The DUF2188 domain-containing protein from Flavobacterium poses a problem of mixed chemistry. The site considered here spans strands and loops where charged and polar side chains lie beside methionine, leucine and isoleucine. A binder has to cover the nonpolar patches while compensating polar groups for the water they lose.

Target sequence: MIARKIYHVTTNGNLGWKSMMENSCRTSVSGISKQDVVNRTIAMAKHHAKCSVVIHKRDGSIEEEKTYPINS

Starting binder, a 90-residue helical miniprotein: SLSRAEKIRILLDQFSNAVTAIDIAKDRGDKNYEKIKRKAIEEMKSVLDKLKIVAGLSSGDVNKLKSLLDAGSDYTEVFNMLVSAVRALQ

The two are predicted to dock like this:
Amino acid sequence: MIARKIYHVTTNGNLGWKSMMENSCRTSVSGISKQDVVNRTIAMAKHHAKCSVVIHKRDGSIEEEKTYPINS
Amino acid sequence: SLSRAEKIRILLDQFSNAVTAIDIAKDRGDKNYEKIKRKAIEEMKSVLDKLKIVAGLSSGDVNKLKSLLDAGSDYTEVFNMLVSAVRALQ
């Protein structure tokens, strides 16, 4: 009965990049480097029983989705 | 007991997160997209009003940014304009 958690990594405009959990109003991580924000968001995602990280392009469209756990 | 700088950062995050909510709803093809967008725009306008008080954002800048939101401008670019206006006050 555990719902899958979903993080989104999106542009933060000129401030860089950020992530937030879907249906949340709070930023989870932020930083200048997209890869840094992605890596830190993945680290957080792995603490959930079921979690996905949706990575967006700068224009807002979806680039990639990573799903955890990988071998389930 | 939050500092002025911390209050400003939280408000900018709220604006940016409202932009993100619109992008997610659009990408998902959410049937409630127009309702989500309307709610997010009202949240962005509320943030602008709060930044007038907390950061000293001018009435002119607030009104200009609200007008761009109502015109359906690129919301990320409106956010960039907001960040620039706030930084000019610091």

Every structure and every effect on binding described here comes from computation, not experiment. Each variant is made from, and compared with, the best design so far, called the parent. All replacements are in the binder.

## Variant 1: F79Y and N80S

What impact do F79Y and N80S have on binding strength?

Prediction: Binding strength decreases sharply. In the parent's helix 4, F79 rests against target N12 and L15, while N80 lies against target G13 and N14 and hydrogen-bonds to the N14 backbone. With a hydroxyl added to the ring and the amide replaced by a shorter serine, the binder cannot be placed reliably. The two effects are not separated here, and neither replacement is kept.

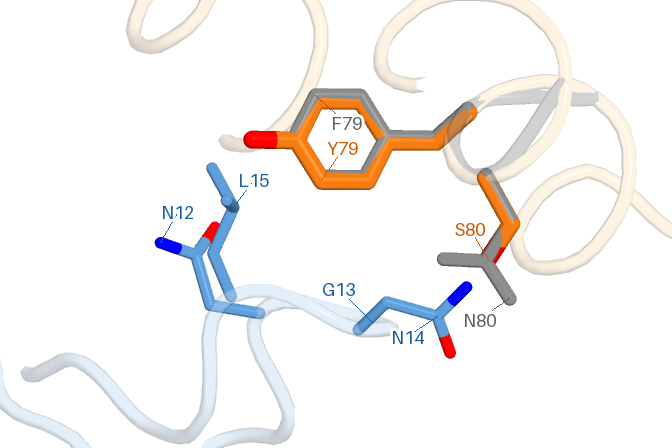
F79Y and N80S are laid onto the parent's pose near target N12, G13, N14 and L15, with old side chains gray, new ones orange and target residues blue. In every panel, a dashed line is a polar contact in that particular model; a bond that most other predictions lack is treated as absent in the text.

## Variant 2: T20Q

Is binding to the target diminished in the T20Q variant?

Prediction: Yes, greatly diminished, so T20 stays. This helix 1 threonine hydrogen-bonds to target T10 and K18 and nestles against T10 and M20. Glutamine yields no dependable bound arrangement. It can also form hydrogen bonds, but probably cannot reproduce threonine's compact pairing of hydroxyl and methyl groups.

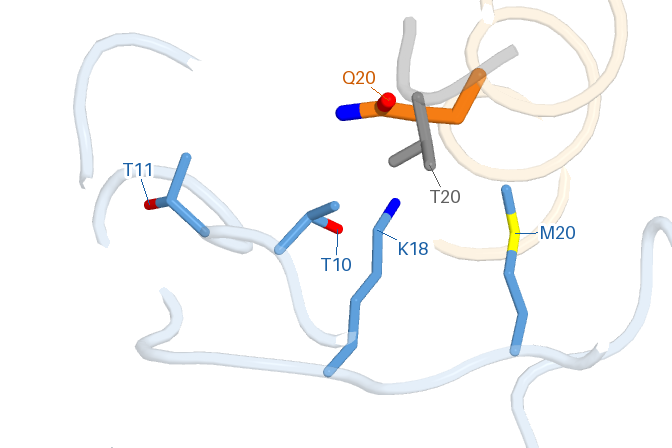
T20Q is shown with target T10, T11, K18 and M20.

## Variant 3: A21R

If A21R went into the binder, would the complex be more or less stable?

Prediction: Much less stable, and alanine is retained. A21, in helix 1, has no lasting contact with the target, yet the arginine variant has no well-defined docking. Contacts do not explain this. A long, charged side chain may disturb the binder's own packing.

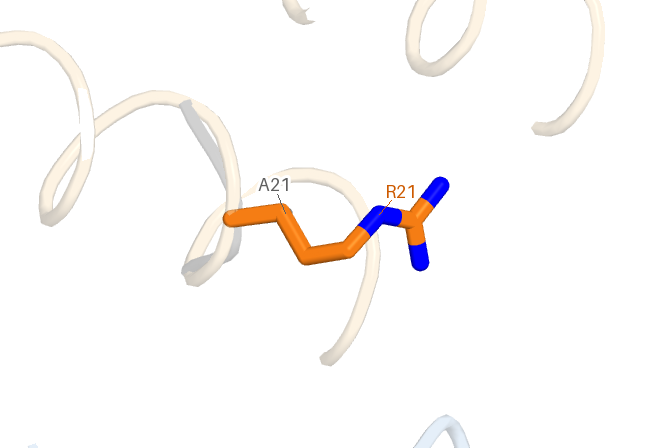
A21R is laid onto the parent's pose, with no target residue close enough to draw.

## Variant 4: D13N and N80S

Does pairing D13N with N80S improve binding, or is it a liability?

Prediction: It is a serious liability and is dropped. Binder D13, in helix 1, only grazes target T27, whereas N80 bonds to the backbone of target N14. The modelled complex is too uncertain to assign new contacts. N80S also appears in variant 1, which casts suspicion on it without isolating it.

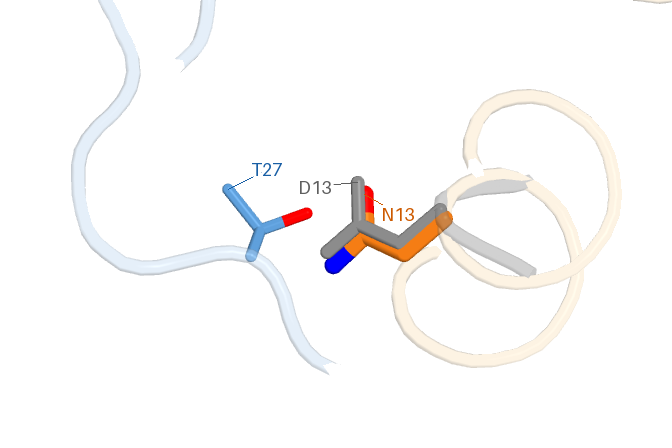
D13N is laid onto the parent's pose beside target T27.

## Variant 5: D13E and D30M

Is the variant with D13E and D30M an improvement over the parent for binding?

Prediction: Yes, an improvement, and it becomes the parent. Where D13 hardly reaches target T27, E13 lies against it and hydrogen-bonds to its side chain and backbone. In a binder loop, M30 brushes target E22, whereas D30 has no steady partner. Binder T20, D27 and R28 also gain packing with target K18, H56 and H8, respectively. Glutamate's extra reach is a plausible cause, though either replacement could contribute.

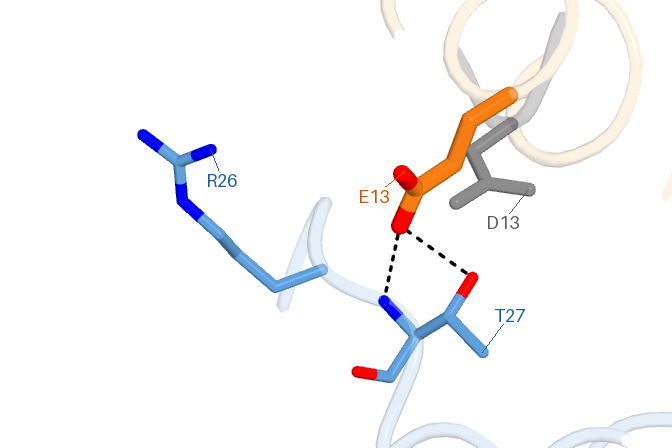
D13E is shown with target R26 and T27.

## Variant 6: T20W and D27H

How do T20W and D27H affect binding strength?

Prediction: Binding strength decreases, and the parent stands. W20 spreads over target H8, T10, K18 and M20 but loses threonine's hydrogen bonds. Further along helix 1, H27 trades aspartate's contacts with target H56 and I62 for G60 and S61, bonding to the G60 backbone. The new contacts may not repay the polar bonds lost at position 20, although the replacements cannot be judged separately.

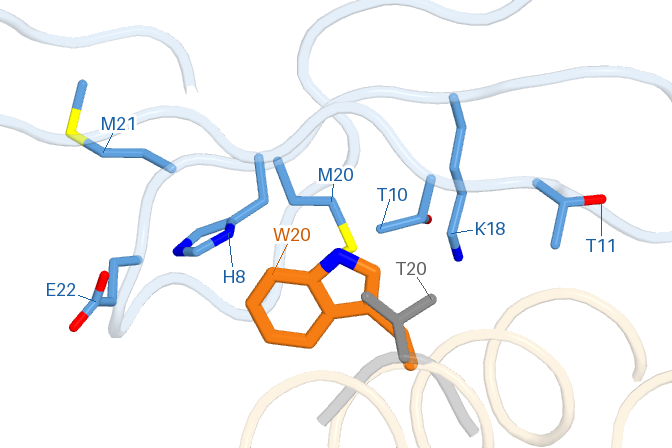
T20W is shown among target residues including H8, T10, K18 and M20.

## Variant 7: S16D

Does S16D diminish binding to the target?

Prediction: Yes, severely, so serine remains. From helix 1, S16 hydrogen-bonds to target N12 and K18, with a backbone hydrogen bond to K18 as well. The aspartate variant finds no convincing placement. Although a nearby lysine might seem to invite an acid, aspartate is larger and cannot donate a hydrogen bond as serine does, which may break this network.

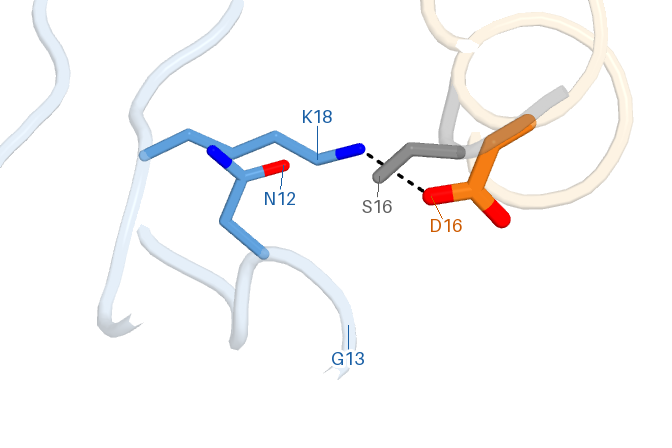
S16D is shown with target N12, G13 and K18.

## Variant 8: V83W

Would V83W make the complex more or less stable?

Prediction: Far less stable, and valine is kept. V83, in helix 4, makes a nonpolar contact with target L15. With tryptophan, the binder's position becomes uncertain, suggesting that the large ring does not fit where valine does.

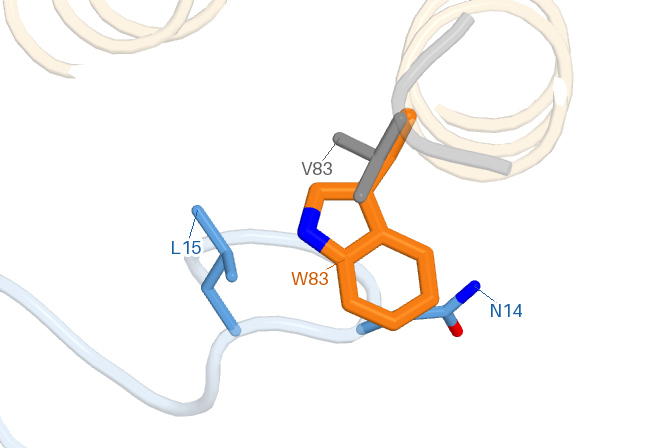
V83W is shown with target N14 and L15.

## Variant 9: F79L

Does F79L improve binding, or is it a liability?

Prediction: It is a major liability and is not adopted. F79 sits against target N12 and L15, while leucine gives no trustworthy complex. Hydrophobicity alone seems insufficient. The flat, unsubstituted ring may be what fits, a reading also consistent with the variant containing F79Y.

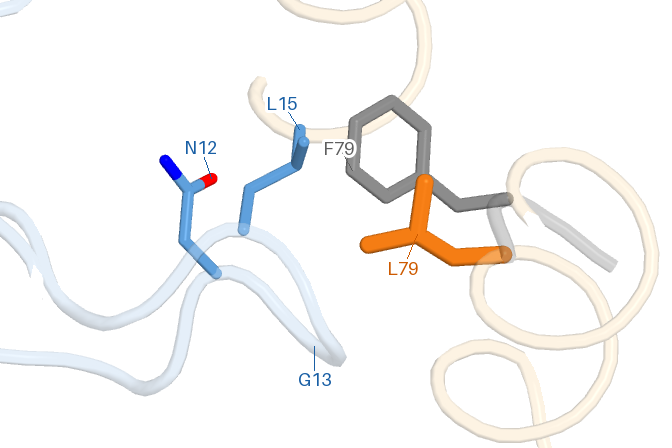
F79L is shown with target N12, G13 and L15.

## Variant 10: N80Y

Does the N80Y variant improve on the parent's binding?

Prediction: No, it is a large step backward, so N80 stays. Asparagine fits against target G13 and N14 and bonds to the backbone there, but the tyrosine variant cannot be docked with confidence. Since both variants containing serine also fare badly, the amide's length and bonding geometry probably matter.

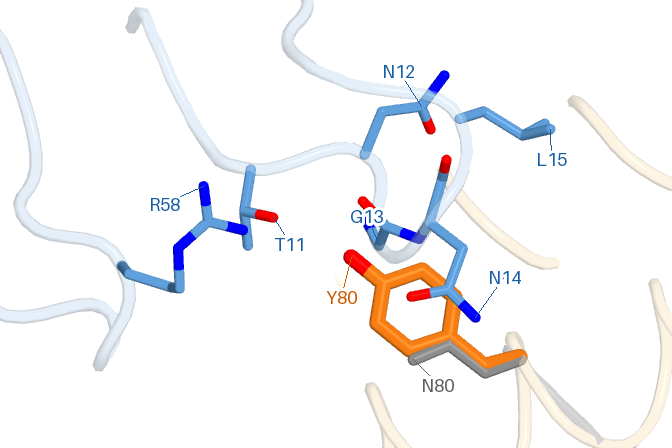
N80Y is laid onto the parent's pose near target residues including N12, G13, N14 and L15.

## Variant 11: N17E and D27E

What happens to binding strength with N17E and D27E?

Prediction: It is essentially unaffected, and neither is carried forward. In helix 1, E17 keeps asparagine's contacts with target M20 and T27 and adds R26 and the T27 backbone, but loses the bonds to K18 and the C25 backbone. Binder E13 also loses a bond to T27. Meanwhile, E27 retains target H56 and I62, reaches G60 and S61, and bonds to the I62 backbone. Gains and losses may cancel.

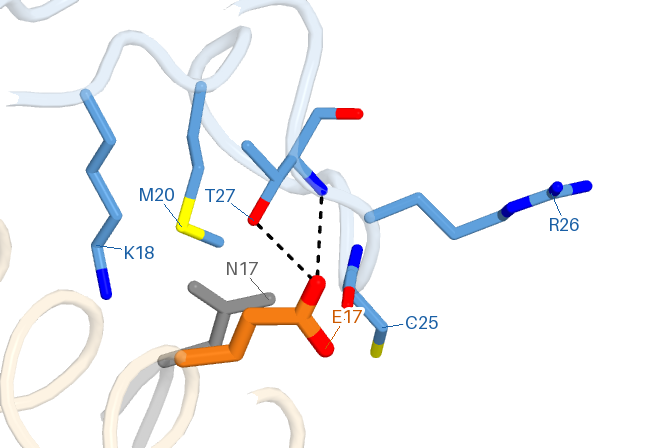
N17E is shown with target K18, M20, C25, R26 and T27.

## Variant 12: G60S

Is binding diminished in the G60S variant?

Prediction: No, it is about the same, and the parent is unchanged. The binder's G60, distinct from the target's G60, lies in helix 3. Neither glycine nor serine makes a persistent target contact there, which fits the neutral result.

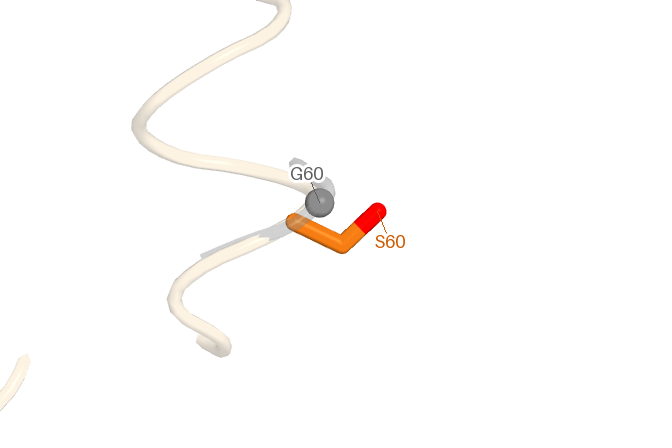
G60S is shown, with no target residue near enough to draw.

## Variant 13: D27A

With D27A in the binder, would the complex be more or less stable?

Prediction: Much more stable, and this variant becomes the parent. D27 presses against target H56 and I62, whereas A27 touches only I62. A methyl group probably suits that nonpolar neighbor and avoids the cost of stripping water from a carboxylate. Alanine also favors helix formation. Fewer contacts can thus accompany better predicted binding.

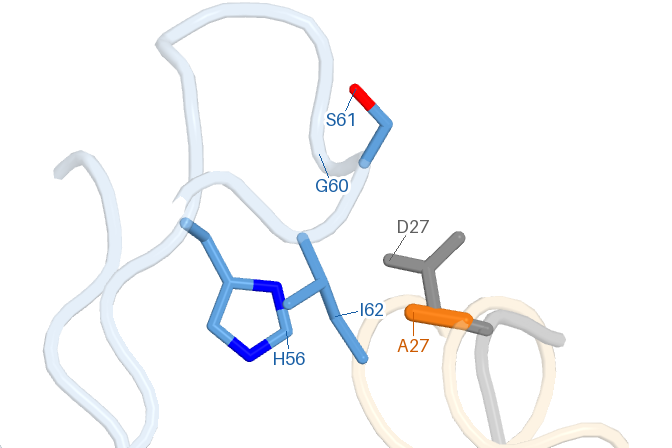
D27A is shown with target H56, G60, S61 and I62.

## Variant 14: R28K

Is R28K a help to binding or a liability?

Prediction: Neither; it is roughly neutral, and arginine stays. R28, in helix 1, forms a salt bridge with target E22 and leans on H8. Lysine keeps the bridge and lies against E22 instead of H8, while binder M30 loses its E22 contact. Positive charge appears to matter more than exact shape.

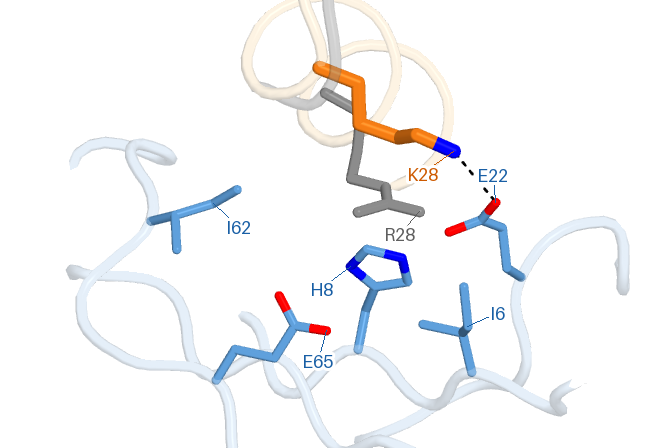
R28K is shown with target I6, H8, E22, I62 and E65.

## Variant 15: V47I

Does the V47I variant bind better than the parent?

Prediction: No, it is on par and is not taken forward. Position 47 lies in helix 2, where neither side chain steadily engages the target. The binder seems to accommodate the extra carbon without benefit.

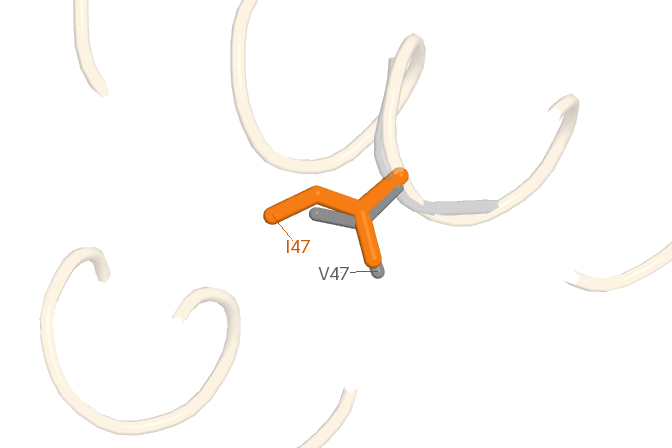
V47I is shown, with no target residue within drawing range.

## Variant 16: D23T

What is the impact of D23T on binding strength?

Prediction: Binding strength increases, and T23 joins the parent. In helix 1, D23 only skims target G60, while threonine settles against it. Glycine offers mostly backbone and no countercharge, so a neutral side chain with a methyl group plausibly approaches more easily than a strongly hydrated acid.

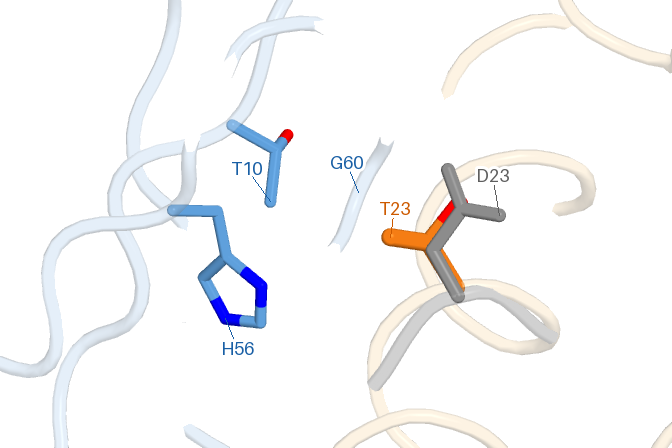
D23T is shown with target T10, H56 and G60.

## Variant 17: E13H

Is binding to the target diminished by E13H?

Prediction: Yes, diminished, so glutamate is retained. E13 lies against target T27 and hydrogen-bonds to it, whereas histidine makes only glancing contact. This single replacement supports the idea that glutamate's flexible reach and hydrogen bonding are useful here.

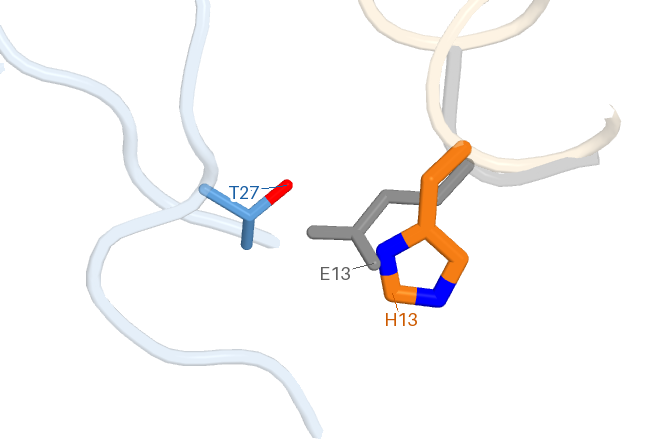
E13H is shown with target T27.

## What this target wants

The best design is variant 16, which carries D13E, D23T, D27A and D30M. It is predicted to bind far better than the start, and its interface is modelled with confidence.

Final sequence: SLSRAEKIRILLEQFSNAVTAITIAKARGMKNYEKIKRKAIEEMKSVLDKLKIVAGLSSGDVNKLKSLLDAGSDYTEVFNMLVSAVRALQ

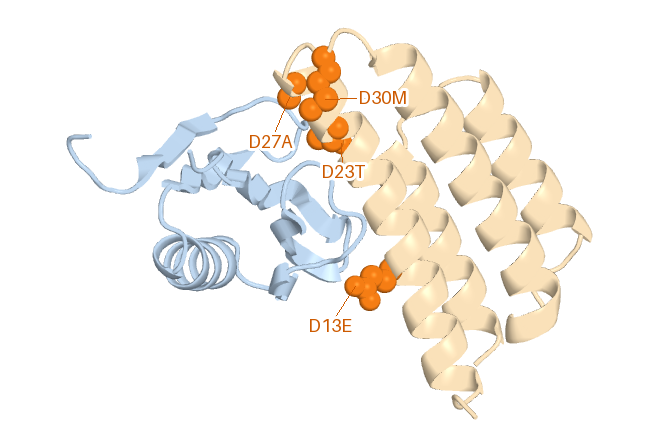
The final complex is shown with the target pale blue, the binder pale orange and side chains that differ from the start as orange spheres.

The predictions favor a compact polar center on binder helix 1. S16, N17 and T20 all hydrogen-bond to target K18, and they also bond to N12, T27 and T10, respectively. Beside them, glutamate at position 13 has the reach to engage target T27.

Toward target G60 and I62, small neutral side chains are favored over aspartate: threonine at binder position 23 and especially alanine at 27. Binder I24 and R28 cover target H8, and M30 touches target E22. Either arginine or lysine at 28 supplies the salt bridge to E22.

On helix 4, the predictions favor phenylalanine at 79, asparagine at 80 and a modest nonpolar side chain, valine, at 83, together fitting the target's stretch from N12 to L15.

They argue against an acid at binder position 16, glutamine at 20, arginine at 21, histidine at 13, leucine at 79 and large rings at 80 or 83. Conservative changes away from the interface make little computed difference. Overall, the predictions favor preserving the closely fitted center and adjusting reach and charge around it.